The target is a toxin of the RelE/ParE family from the Telluria group, the toxic half of a bacterial toxin-antitoxin pair. The binder is a nanobody, a single antibody domain that reaches its target through three loops: CDR1, CDR2 and CDR3. Every structure and every verdict below comes from computed interface predictions, not from measured affinities. Residues are numbered sequentially along each chain.

Target sequence: MVRWSLAAAKLLAQTLEHIDTQDPGTALIIMQRVQSALDLIVLHPALGTPTTRPGIRWFAIPKTGHLIEYRAGKTGITVTRWARQARRRKG

Starting binder sequence: QVQLVEYGGGSVQAGGYLRLSCVASGSIRNLLSIGWYRQAPGKERELVASITLLSLTKYADSVKGRFTISRDNAKNTVYLQMNSLKPEDTAVYYCAASLRRSRSPDYWGQGTQVTVSS

Here is the predicted structure of the unmutated complex.
């Protein structure tokens, strides 16, 4: 089972709204990539990278420029954060 | 080219409950959202509840706490559990699905009548 914190759901919604105004149809693709990543994380909860906060891992969602932070529990995964990946600027 | 078929409409007394089902002809994992709209005589069609591919839900204020939307990907079905029904819930209920956020639905079912008597 996968649940989303209110904060993470709001951030995702903001991202999808922005994407739809610029690239029609891309929101569905993004959501499908997120769902595929969550399917993997449900099977392999340790797949993401540990953060400094105990029990919280992060995972970059392929081809979206975004990552999630999540906590694995007894009954499933809670997505606690949706965030843009930072890109390093070349000099 | 997704077909949506509603089931479970009918007549009940106020305070009763009904469960609507919307069965899709294809995988609901290829739809951004699926939801329920309703239209009472003389009124505009309004959103009742929707659920996204990621299972995030929305509800009209008038039904919060009484209605619950859910999805079953294996059965390609979306459900609307309607509890504590009121006469003002009387309407034709339509299943509808969207491929894009912030647009009118792309696909509509034929509708099913829900009638709530005093």
């Amino acid at each position: 089972m996968v649940r989303w914190s209110l904060a993470a759901a709001k951030l995702l919604a903001q991202t999808l709204e922005h994407i739809d105004t610029q690239d029609p149809g891309t929101a569905l693709i993004i959501m499908q990539r997120v769902q595929s990543a969550l399917d993997l994380i449900v099977l392999h909860p340790a797949l993401g990278t540990p953060t400094t906060r105990p029990g919280i891992r992060w995972f970059a969602i392929p081809k979206t420029g975004h990552l999630i932070e999540y906590r694995a529990g007894k009954t499933g995964i809670t997505v606690t954060r949706w965030a843009r990946q930072a890109r390093r600027r070349k000099g | 080219q997704v077909q949506l078929v509603e089931y479970g409409g009918g007549s009940v007394q106020a305070g009763g409950y009904l469960r609507l089902s919307c069965v899709a002809s294809g995988s609901i994992r290829n739809l951004l959202s699926i939801g329920w709209y309703r239209q009472a005589p003389g009124k505009e069609r309004e959103l009742v509840a929707s659920i996204t591919l990621l299972s995030l839900t929305k509800y009209a204020d008038s039904v919060k706490g009484r209605f619950t939307i859910s999805r079953d990907n294996a059965k390609n079905t979306v459900y609307l559990q309607m509890n504590s029904l009121k006469p003002e819930d009387t309407a034709v209920y339509y299943c509808a699905a969207s491929l894009r956020r912030s647009r009118s639905p792309d696909y509509w079912g034929q509708g099913t009548q829900v009638t709530v008597s005093s």

In the starting model, the binder lies mainly across helices of the target. From CDR1, L32 nestles against target A27, L28 and M31. Nearby, R29 forms a salt bridge (a pairing of opposite charges) with target D39 and a backbone hydrogen bond to target Q32, which N30 also hydrogen-bonds. From CDR2, T52, L53 and L54 gather around target M31, with L54 extending to W4, V34 and Q35, while L56 covers W4 and A9. From CDR3, R100 leans on target P24 and G25, and R101 lies along A13, L16, E17 and D20, with a backbone hydrogen bond to D20. So the site is a greasy patch with acids at its edges.

Each candidate below changes the best design so far, called the parent.

## Candidate 1: L56F, L99Y, R100E, S102I

With L56F, L99Y, R100E and S102I, the binder is predicted to bind the target about as before, so the parent stays unchanged. F56 keeps L56's contacts with target W4 and A9 and adds L12. Y99, like L99, only grazes L28. E100 exchanges contact with P24 and G25 for a backbone hydrogen bond to G25, and I102 gains contact with L16, E17 and D20. Meanwhile L54 loses W4, and R101 loses L16. Perhaps these gains and losses cancel out.

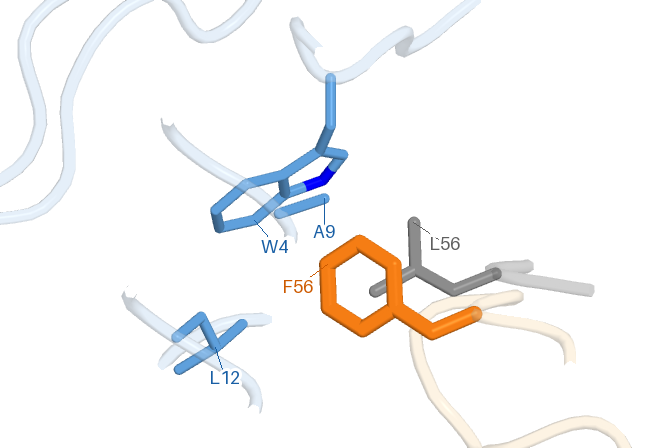
Close-up of L56F near target W4, A9 and L12, with the old side chain gray, the new one orange and the target's residues blue. These views use one predicted model apiece and draw its polar contacts as dashes; the text goes by what most predictions agree on, which may be fewer bonds.

## Candidate 2: L32F, L56I, R100S, S104D

For binding to the target, L32F, L56I, R100S and S104D are predicted to be beneficial as a set, and all four swaps carry forward into a new parent. F32 keeps L32's contacts with target A27, L28 and M31 and adds L16; its larger aromatic side chain plausibly covers more of the greasy patch. I56 holds the same W4 and A9 contacts as leucine. S100 gives up P24 and G25, and position 104 has no steady target contact before or after. The four swaps arrive together, so none earns the credit alone.

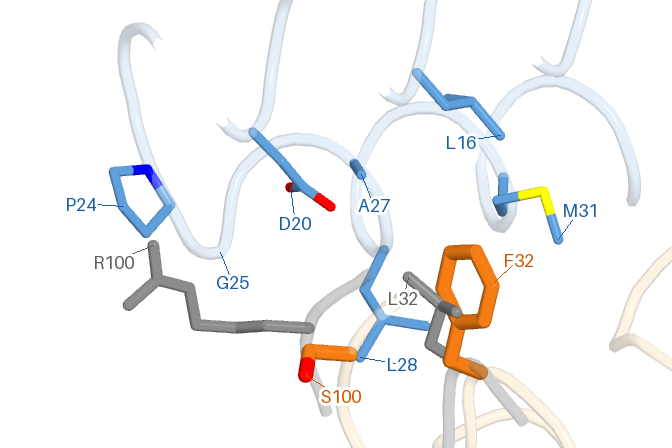
Close-up of L32F and R100S, with target L16, D20, P24, G25, A27, L28 and M31 drawn.

## Candidate 3: F32L, I56L

Relative to the parent, F32L and I56L together seem to disfavor complex formation with the target, by a large predicted margin, and the parent stays. L32 keeps target A27, L28 and M31 but loses L16, while L56 touches the same W4 and A9 as I56. The smaller side chain at 32 probably fills the patch less well, though I56L may share the blame. This candidate still carries S100 and D104, so those two swaps alone do not seem to account for the parent's standing.

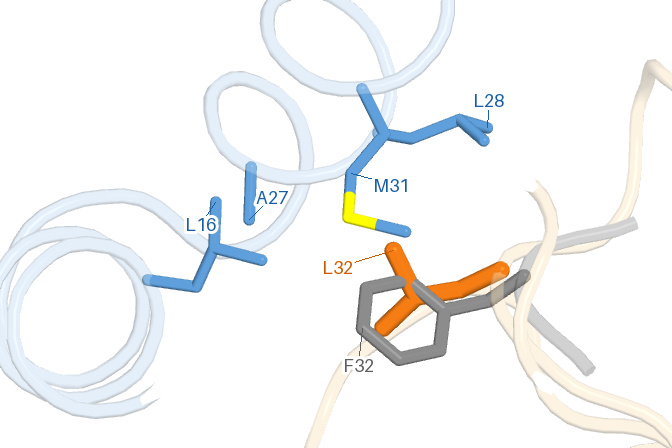
Close-up of F32L, with target L16, A27, L28 and M31 drawn.

## Candidate 4: L31Y, F32P, L54Y, R101H

The thing to know about L31Y, F32P, L54Y and R101H is that, together, they are predicted to weaken the interaction with the target greatly. The parent stays. In it, F32 covers L16, A27, L28 and M31; L54 touches W4, M31, V34 and Q35, with a backbone hydrogen bond to W4; R101 lies along L16, E17 and D20; and L31 just grazes L28. The model offers no reliable placement for the new version, so its contacts cannot be read. Proline lacks phenylalanine's aromatic ring, a likely loss at 32, but four swaps at once leave the cause open.

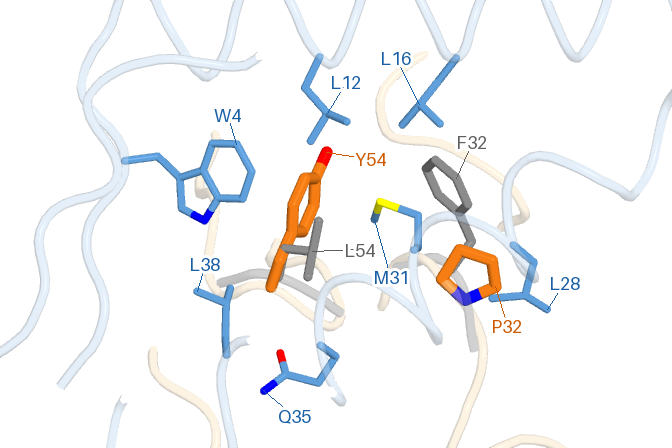
Close-up of L54Y and F32P, laid onto the earlier design's pose, with target W4, L12, L16, L28, M31, Q35 and L38 drawn.

## Candidate 5: L31M, L54Q

With L31M and L54Q, the binder is predicted to bind the target much less avidly, and neither swap is kept. L31 has little to lose, since it only skims target L28. L54 has more: it sits against W4, M31, V34 and Q35. Glutamine puts a polar group where a greasy one was, which probably suits W4, M31 and V34 poorly. The model does not settle on a dependable pose, and the two swaps are not separated.

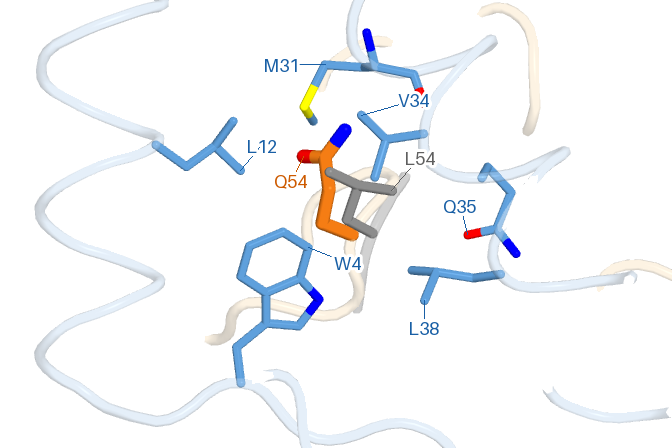
Close-up of L54Q, laid onto the earlier design's pose, with target W4, L12, M31, V34, Q35 and L38 drawn.

## Candidate 6: R29E, T52P

For binding to the target, R29E and T52P are predicted to be harmful together, and strongly so; the parent stands. In the parent, R29 makes a backbone hydrogen bond to target Q32, and T52 rests on M31. The starting model also pairs R29 with target D39, so glutamate may place a negative charge near another negative charge. No trustworthy interface emerges for this version, and T52P could be equally responsible.

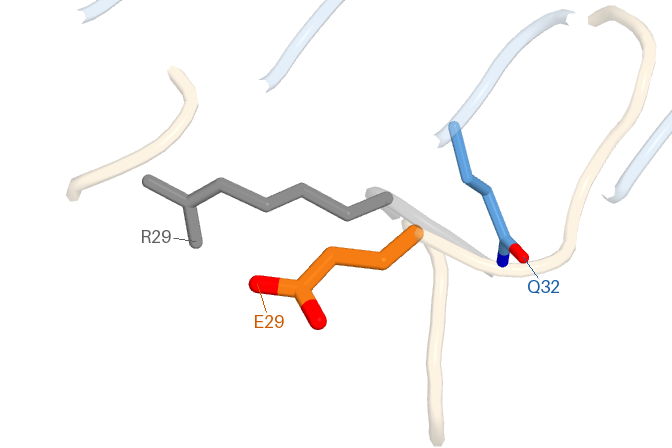
Close-up of R29E, laid onto the earlier design's pose, with target Q32 drawn.

## Candidate 7: L31F, R101L

Relative to the parent, L31F and R101L seem to disfavor complex formation with the target, again by a large predicted margin. Both are dropped. L31 only skims target L28, whereas R101 runs along L16, E17 and D20. A bulky, greasy leucine may sit poorly beside two acids, but the new pose is too uncertain to check this, and the pair does not show which swap matters.

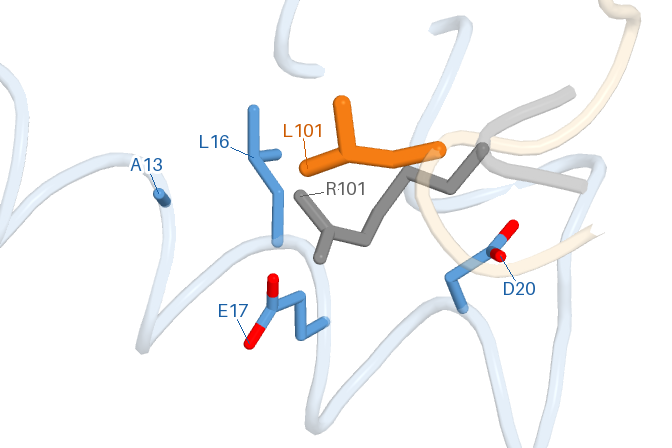
Close-up of R101L, with target A13, L16, E17 and D20 drawn.

## Candidate 8: T52L, L99Y

The thing to know about T52L and L99Y is that the pair is predicted to weaken the interaction with the target greatly, so the parent remains. T52 rests on target M31, while L99 merely grazes L28. Tyrosine at 99 also appears in the first candidate, which holds level with its own parent, so T52L draws more suspicion here. Leucine is larger than threonine and may crowd M31. Without a settled pose, that remains a guess.

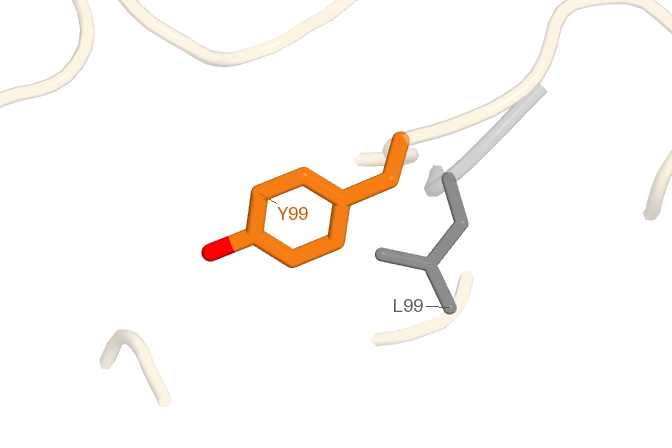
Close-up of L99Y, with no target residue close enough to be drawn.

## Candidate 9: N30G, T52N

With N30G and T52N, the binder is predicted to bind the target less avidly, and the parent is retained. N30 hydrogen-bonds target Q32; G30 has no side chain to do so and only brushes L28. N52 still rests on M31, as T52 does. The missing hydrogen bond is a plausible cost, though T52N is not cleared.

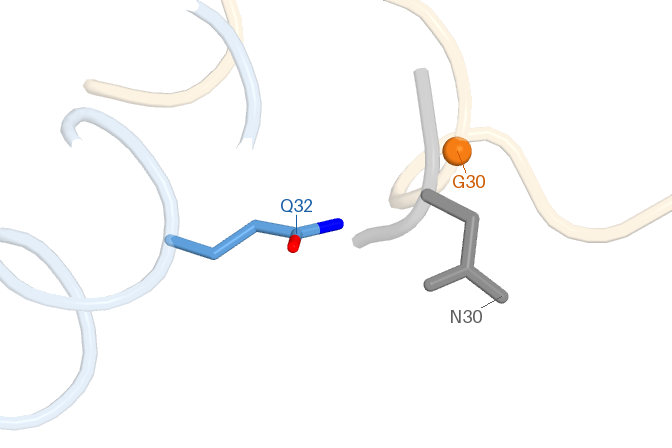
Close-up of N30G, with target Q32 drawn.

## Candidate 10: I56F, L99V

For binding to the target, I56F and L99V are predicted to be beneficial together, and both carry forward into a new parent. F56 keeps I56's contacts with target W4 and A9 and extends to L12, while L54 gives up its contact with W4. V99 touches L28 as lightly as L99 did. The larger aromatic side chain at 56 probably covers more greasy surface, but the swaps are not tested apart.

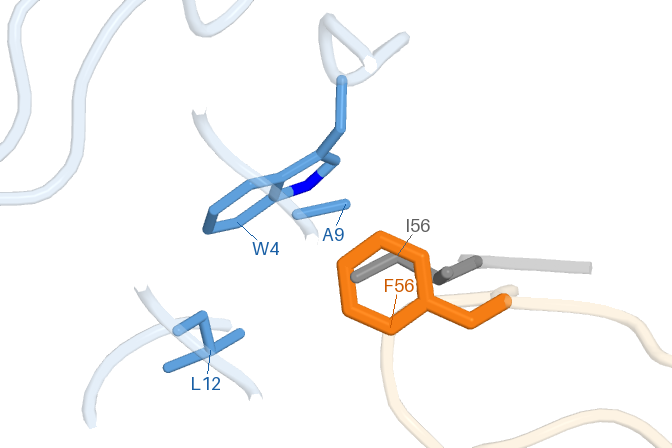
Close-up of I56F, with target W4, A9 and L12 drawn.

## Candidate 11: F56I, R101A

Relative to the parent, F56I and R101A together seem to leave complex formation with the target about unaffected in the predictions, and the parent keeps its place. I56 loses target L12 but holds W4 and A9, and L54 regains W4. More surprisingly, A101 still touches L16, E17 and D20 and adds a backbone hydrogen bond to D20. Arginine's charge therefore may not be essential here, unless one swap is masking the other's effect.

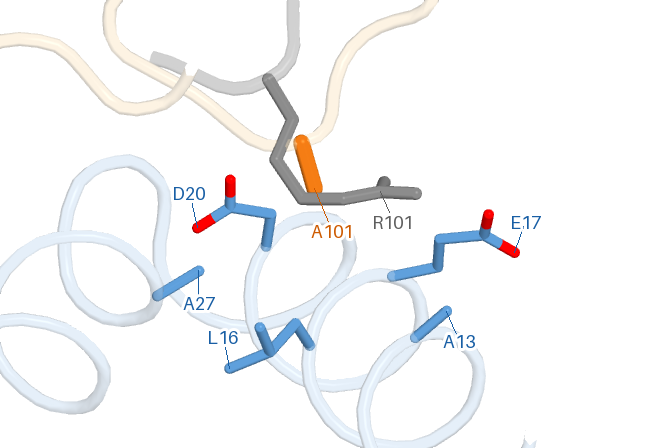
Close-up of R101A, with target A13, L16, E17, D20 and A27 drawn.

## Candidate 12: L53M, R101K

The thing to know about L53M and R101K is that they are predicted to weaken the interaction with the target greatly when combined. The parent stays. M53 keeps L53's contacts with target M31 and Q32 and adds Q35. K101 keeps E17 and D20, loses L16 and gains a backbone hydrogen bond to D20. These modest shifts do not explain so large a drop.

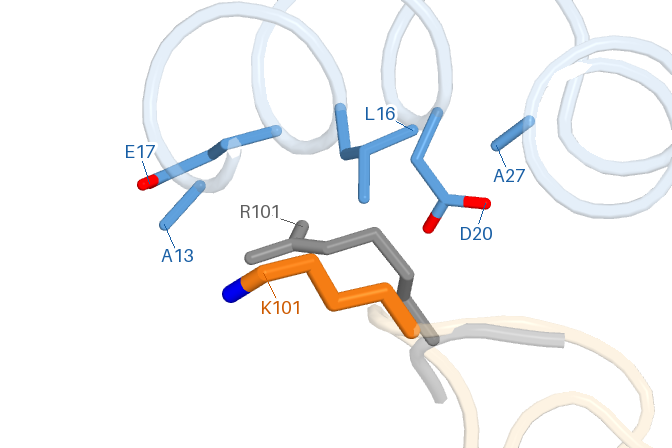
Close-up of R101K, with target A13, L16, E17, D20 and A27 drawn.

## Candidate 13: L53Y, F56S

With L53Y and F56S, the binder is predicted to bind the target much less avidly, and the parent is unchanged. L53 sits against target M31 and Q32, and F56 covers W4, A9 and L12. Serine is small and polar, so it probably leaves that greasy surface poorly covered. The new arrangement is not modelled reliably, and L53Y may contribute.

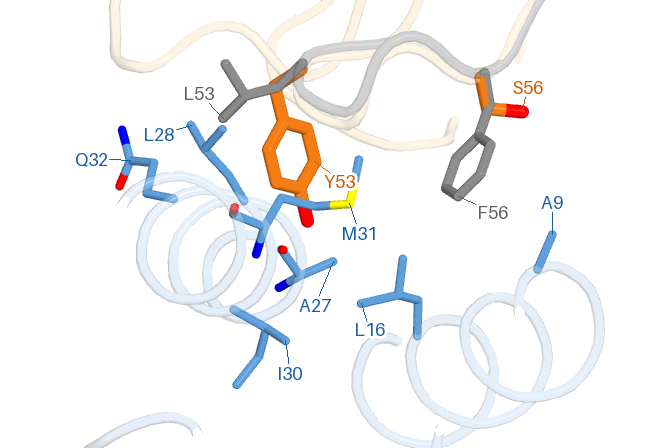
Close-up of L53Y and F56S, laid onto the earlier design's pose, with target A9, L16, A27, L28, I30, M31 and Q32 drawn.

## Candidate 14: L31F, D104G

For binding to the target, L31F and D104G are predicted to be beneficial together, and both enter the new parent. Their own contacts hardly change: F31 skims target L28 as L31 did, and position 104 still reaches nothing steadily. The visible gain is at S102, whose backbone and side chain now both hydrogen-bond D20, which may help. N30 loses its hydrogen bond to Q32, so that bond does not look indispensable.

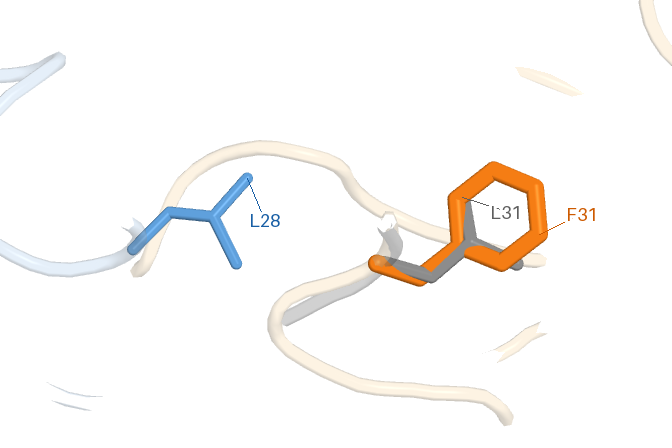
Close-up of L31F, with target L28 drawn.

## Candidate 15: R29N, R101K

Relative to the parent, R29N and R101K seem to disfavor complex formation with the target in the predictions, and neither is kept. R29 has a salt bridge with target D39 and a backbone hydrogen bond to Q32; N29 retains only the latter. Uncharged asparagine cannot replace the charge pairing, a likely cost. K101 keeps L16, E17 and D20 and adds a backbone hydrogen bond to D20, yet its share in the result is unknown.

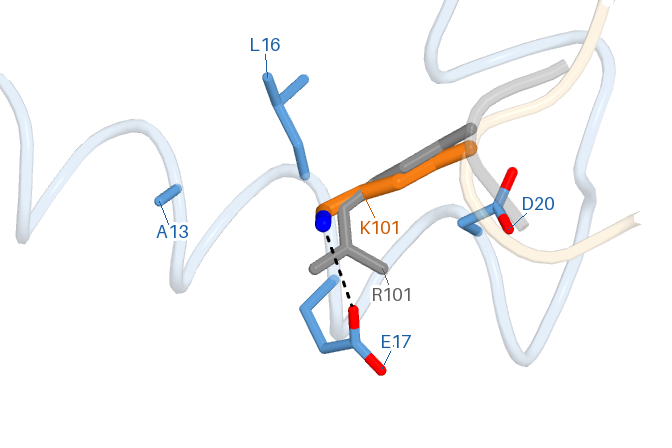
Close-up of R101K, with target A13, L16, E17 and D20 drawn.

## Candidate 16: T52V, L53Q

The thing to know about T52V and L53Q is that the pair is predicted to weaken the interaction with the target greatly; the parent holds. T52 rests on target M31, and L53 touches M31, Q32 and Q35. Glutamine replaces a greasy side chain with a polar one beside M31, a probable mismatch. The pose is unreliable, and T52V may matter too.

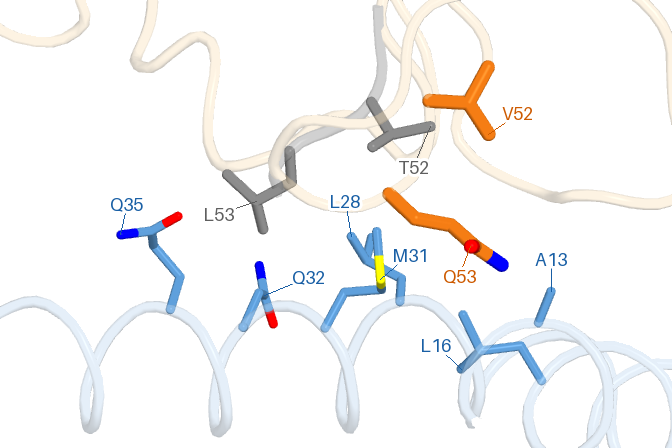
Close-up of L53Q and T52V, laid onto the earlier design's pose, with target A13, L16, L28, M31, Q32 and Q35 drawn.

## Candidate 17: R29Y, F32Y

With R29Y and F32Y, the binder is predicted to bind the target much less avidly, so the parent stays. Y29 looks busy: it keeps the backbone hydrogen bond to target Q32, adds side-chain hydrogen bonds to Q32's backbone and to S36, and touches Q32 and Q35. But the salt bridge with D39 is gone, and that loss may outweigh the gains. Y32 keeps all of F32's contacts, while L53 loses Q35.

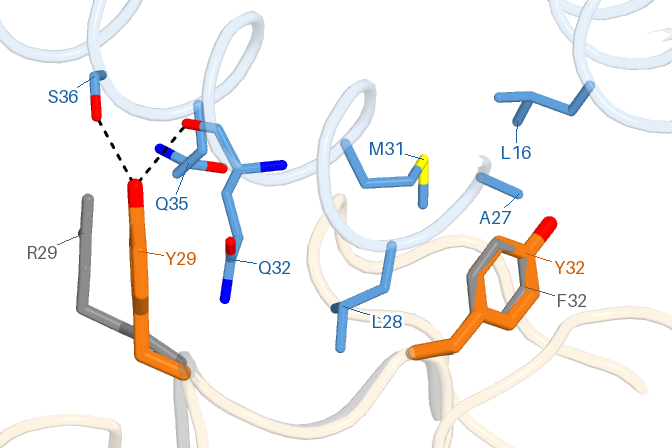
Close-up of R29Y and F32Y, with target L16, A27, L28, M31, Q32, Q35 and S36 drawn.

## Candidate 18: N30H, R101N

For binding to the target, N30H and R101N are predicted to be strongly harmful together, and the parent is kept. H30 skims target L28 and Q32 just as N30 does. N101 gains a backbone hydrogen bond to D20 and still touches it, but loses L16 and E17. Those lost contacts are the likelier cost, though the swaps are not separated.

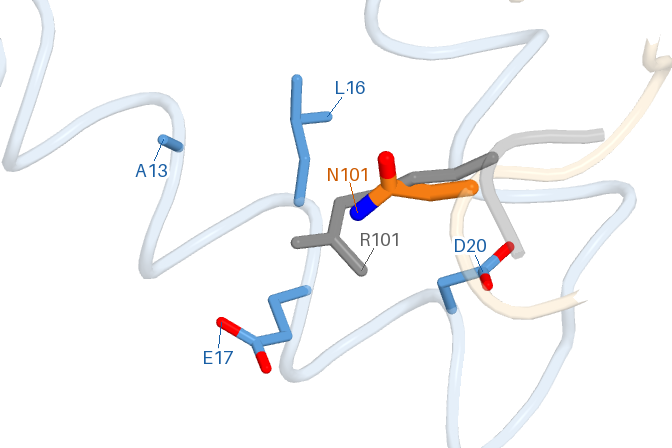
Close-up of R101N, with target A13, L16, E17 and D20 drawn.

## What this target wants from a binder

The best design overall is the parent formed at candidate 14. It differs from the start by L31F, L32F, L56F, L99V, R100S and S104G, and is predicted to bind far better than the start.

Final binder sequence: QVQLVEYGGGSVQAGGYLRLSCVASGSIRNFFSIGWYRQAPGKERELVASITLLSFTKYADSVKGRFTISRDNAKNTVYLQMNSLKPEDTAVYYCAASVSRSRGPDYWGQGTQVTVSS

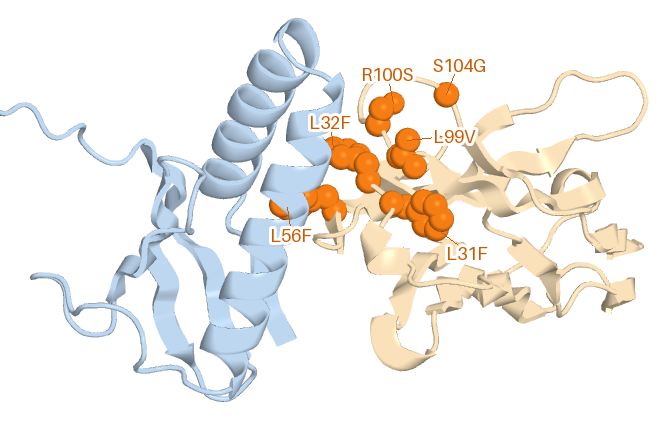
The whole final complex, with the target pale blue, the binder pale orange and the side chains that differ from the start shown as orange spheres.

The predictions favor a greasy centre. At 32, phenylalanine covers target L16, A27, L28 and M31; leucine, proline and tyrosine there all appear in much weaker candidates, each with other swaps. At 56, phenylalanine reaches W4, A9 and L12, but isoleucine may serve nearly as well, while serine appears only in a failure. Leucine looks best kept at 53 and 54, where every replacement tried belongs to a much weaker candidate. T52 also seems worth keeping: proline, leucine, asparagine and valine all coincide with losses.

At the edges, the predictions favor arginine at 29, facing D39, over glutamate, asparagine or tyrosine. Position 101, beside E17 and D20, is harder to read: alanine holds level alongside F56I, while histidine, leucine, lysine and asparagine accompany losses. Arginine is the safe choice there, not a proven need. S102 can add hydrogen bonds to D20.

Positions 31 and 99 touch the target only lightly, and 100 and 104 have no steady contact in the final design, so changes there are hard to interpret. Above all, avoid polar side chains or proline in the greasy centre and a negative charge at 29. Because every candidate combines swaps, these lessons are best treated as leads to test one at a time.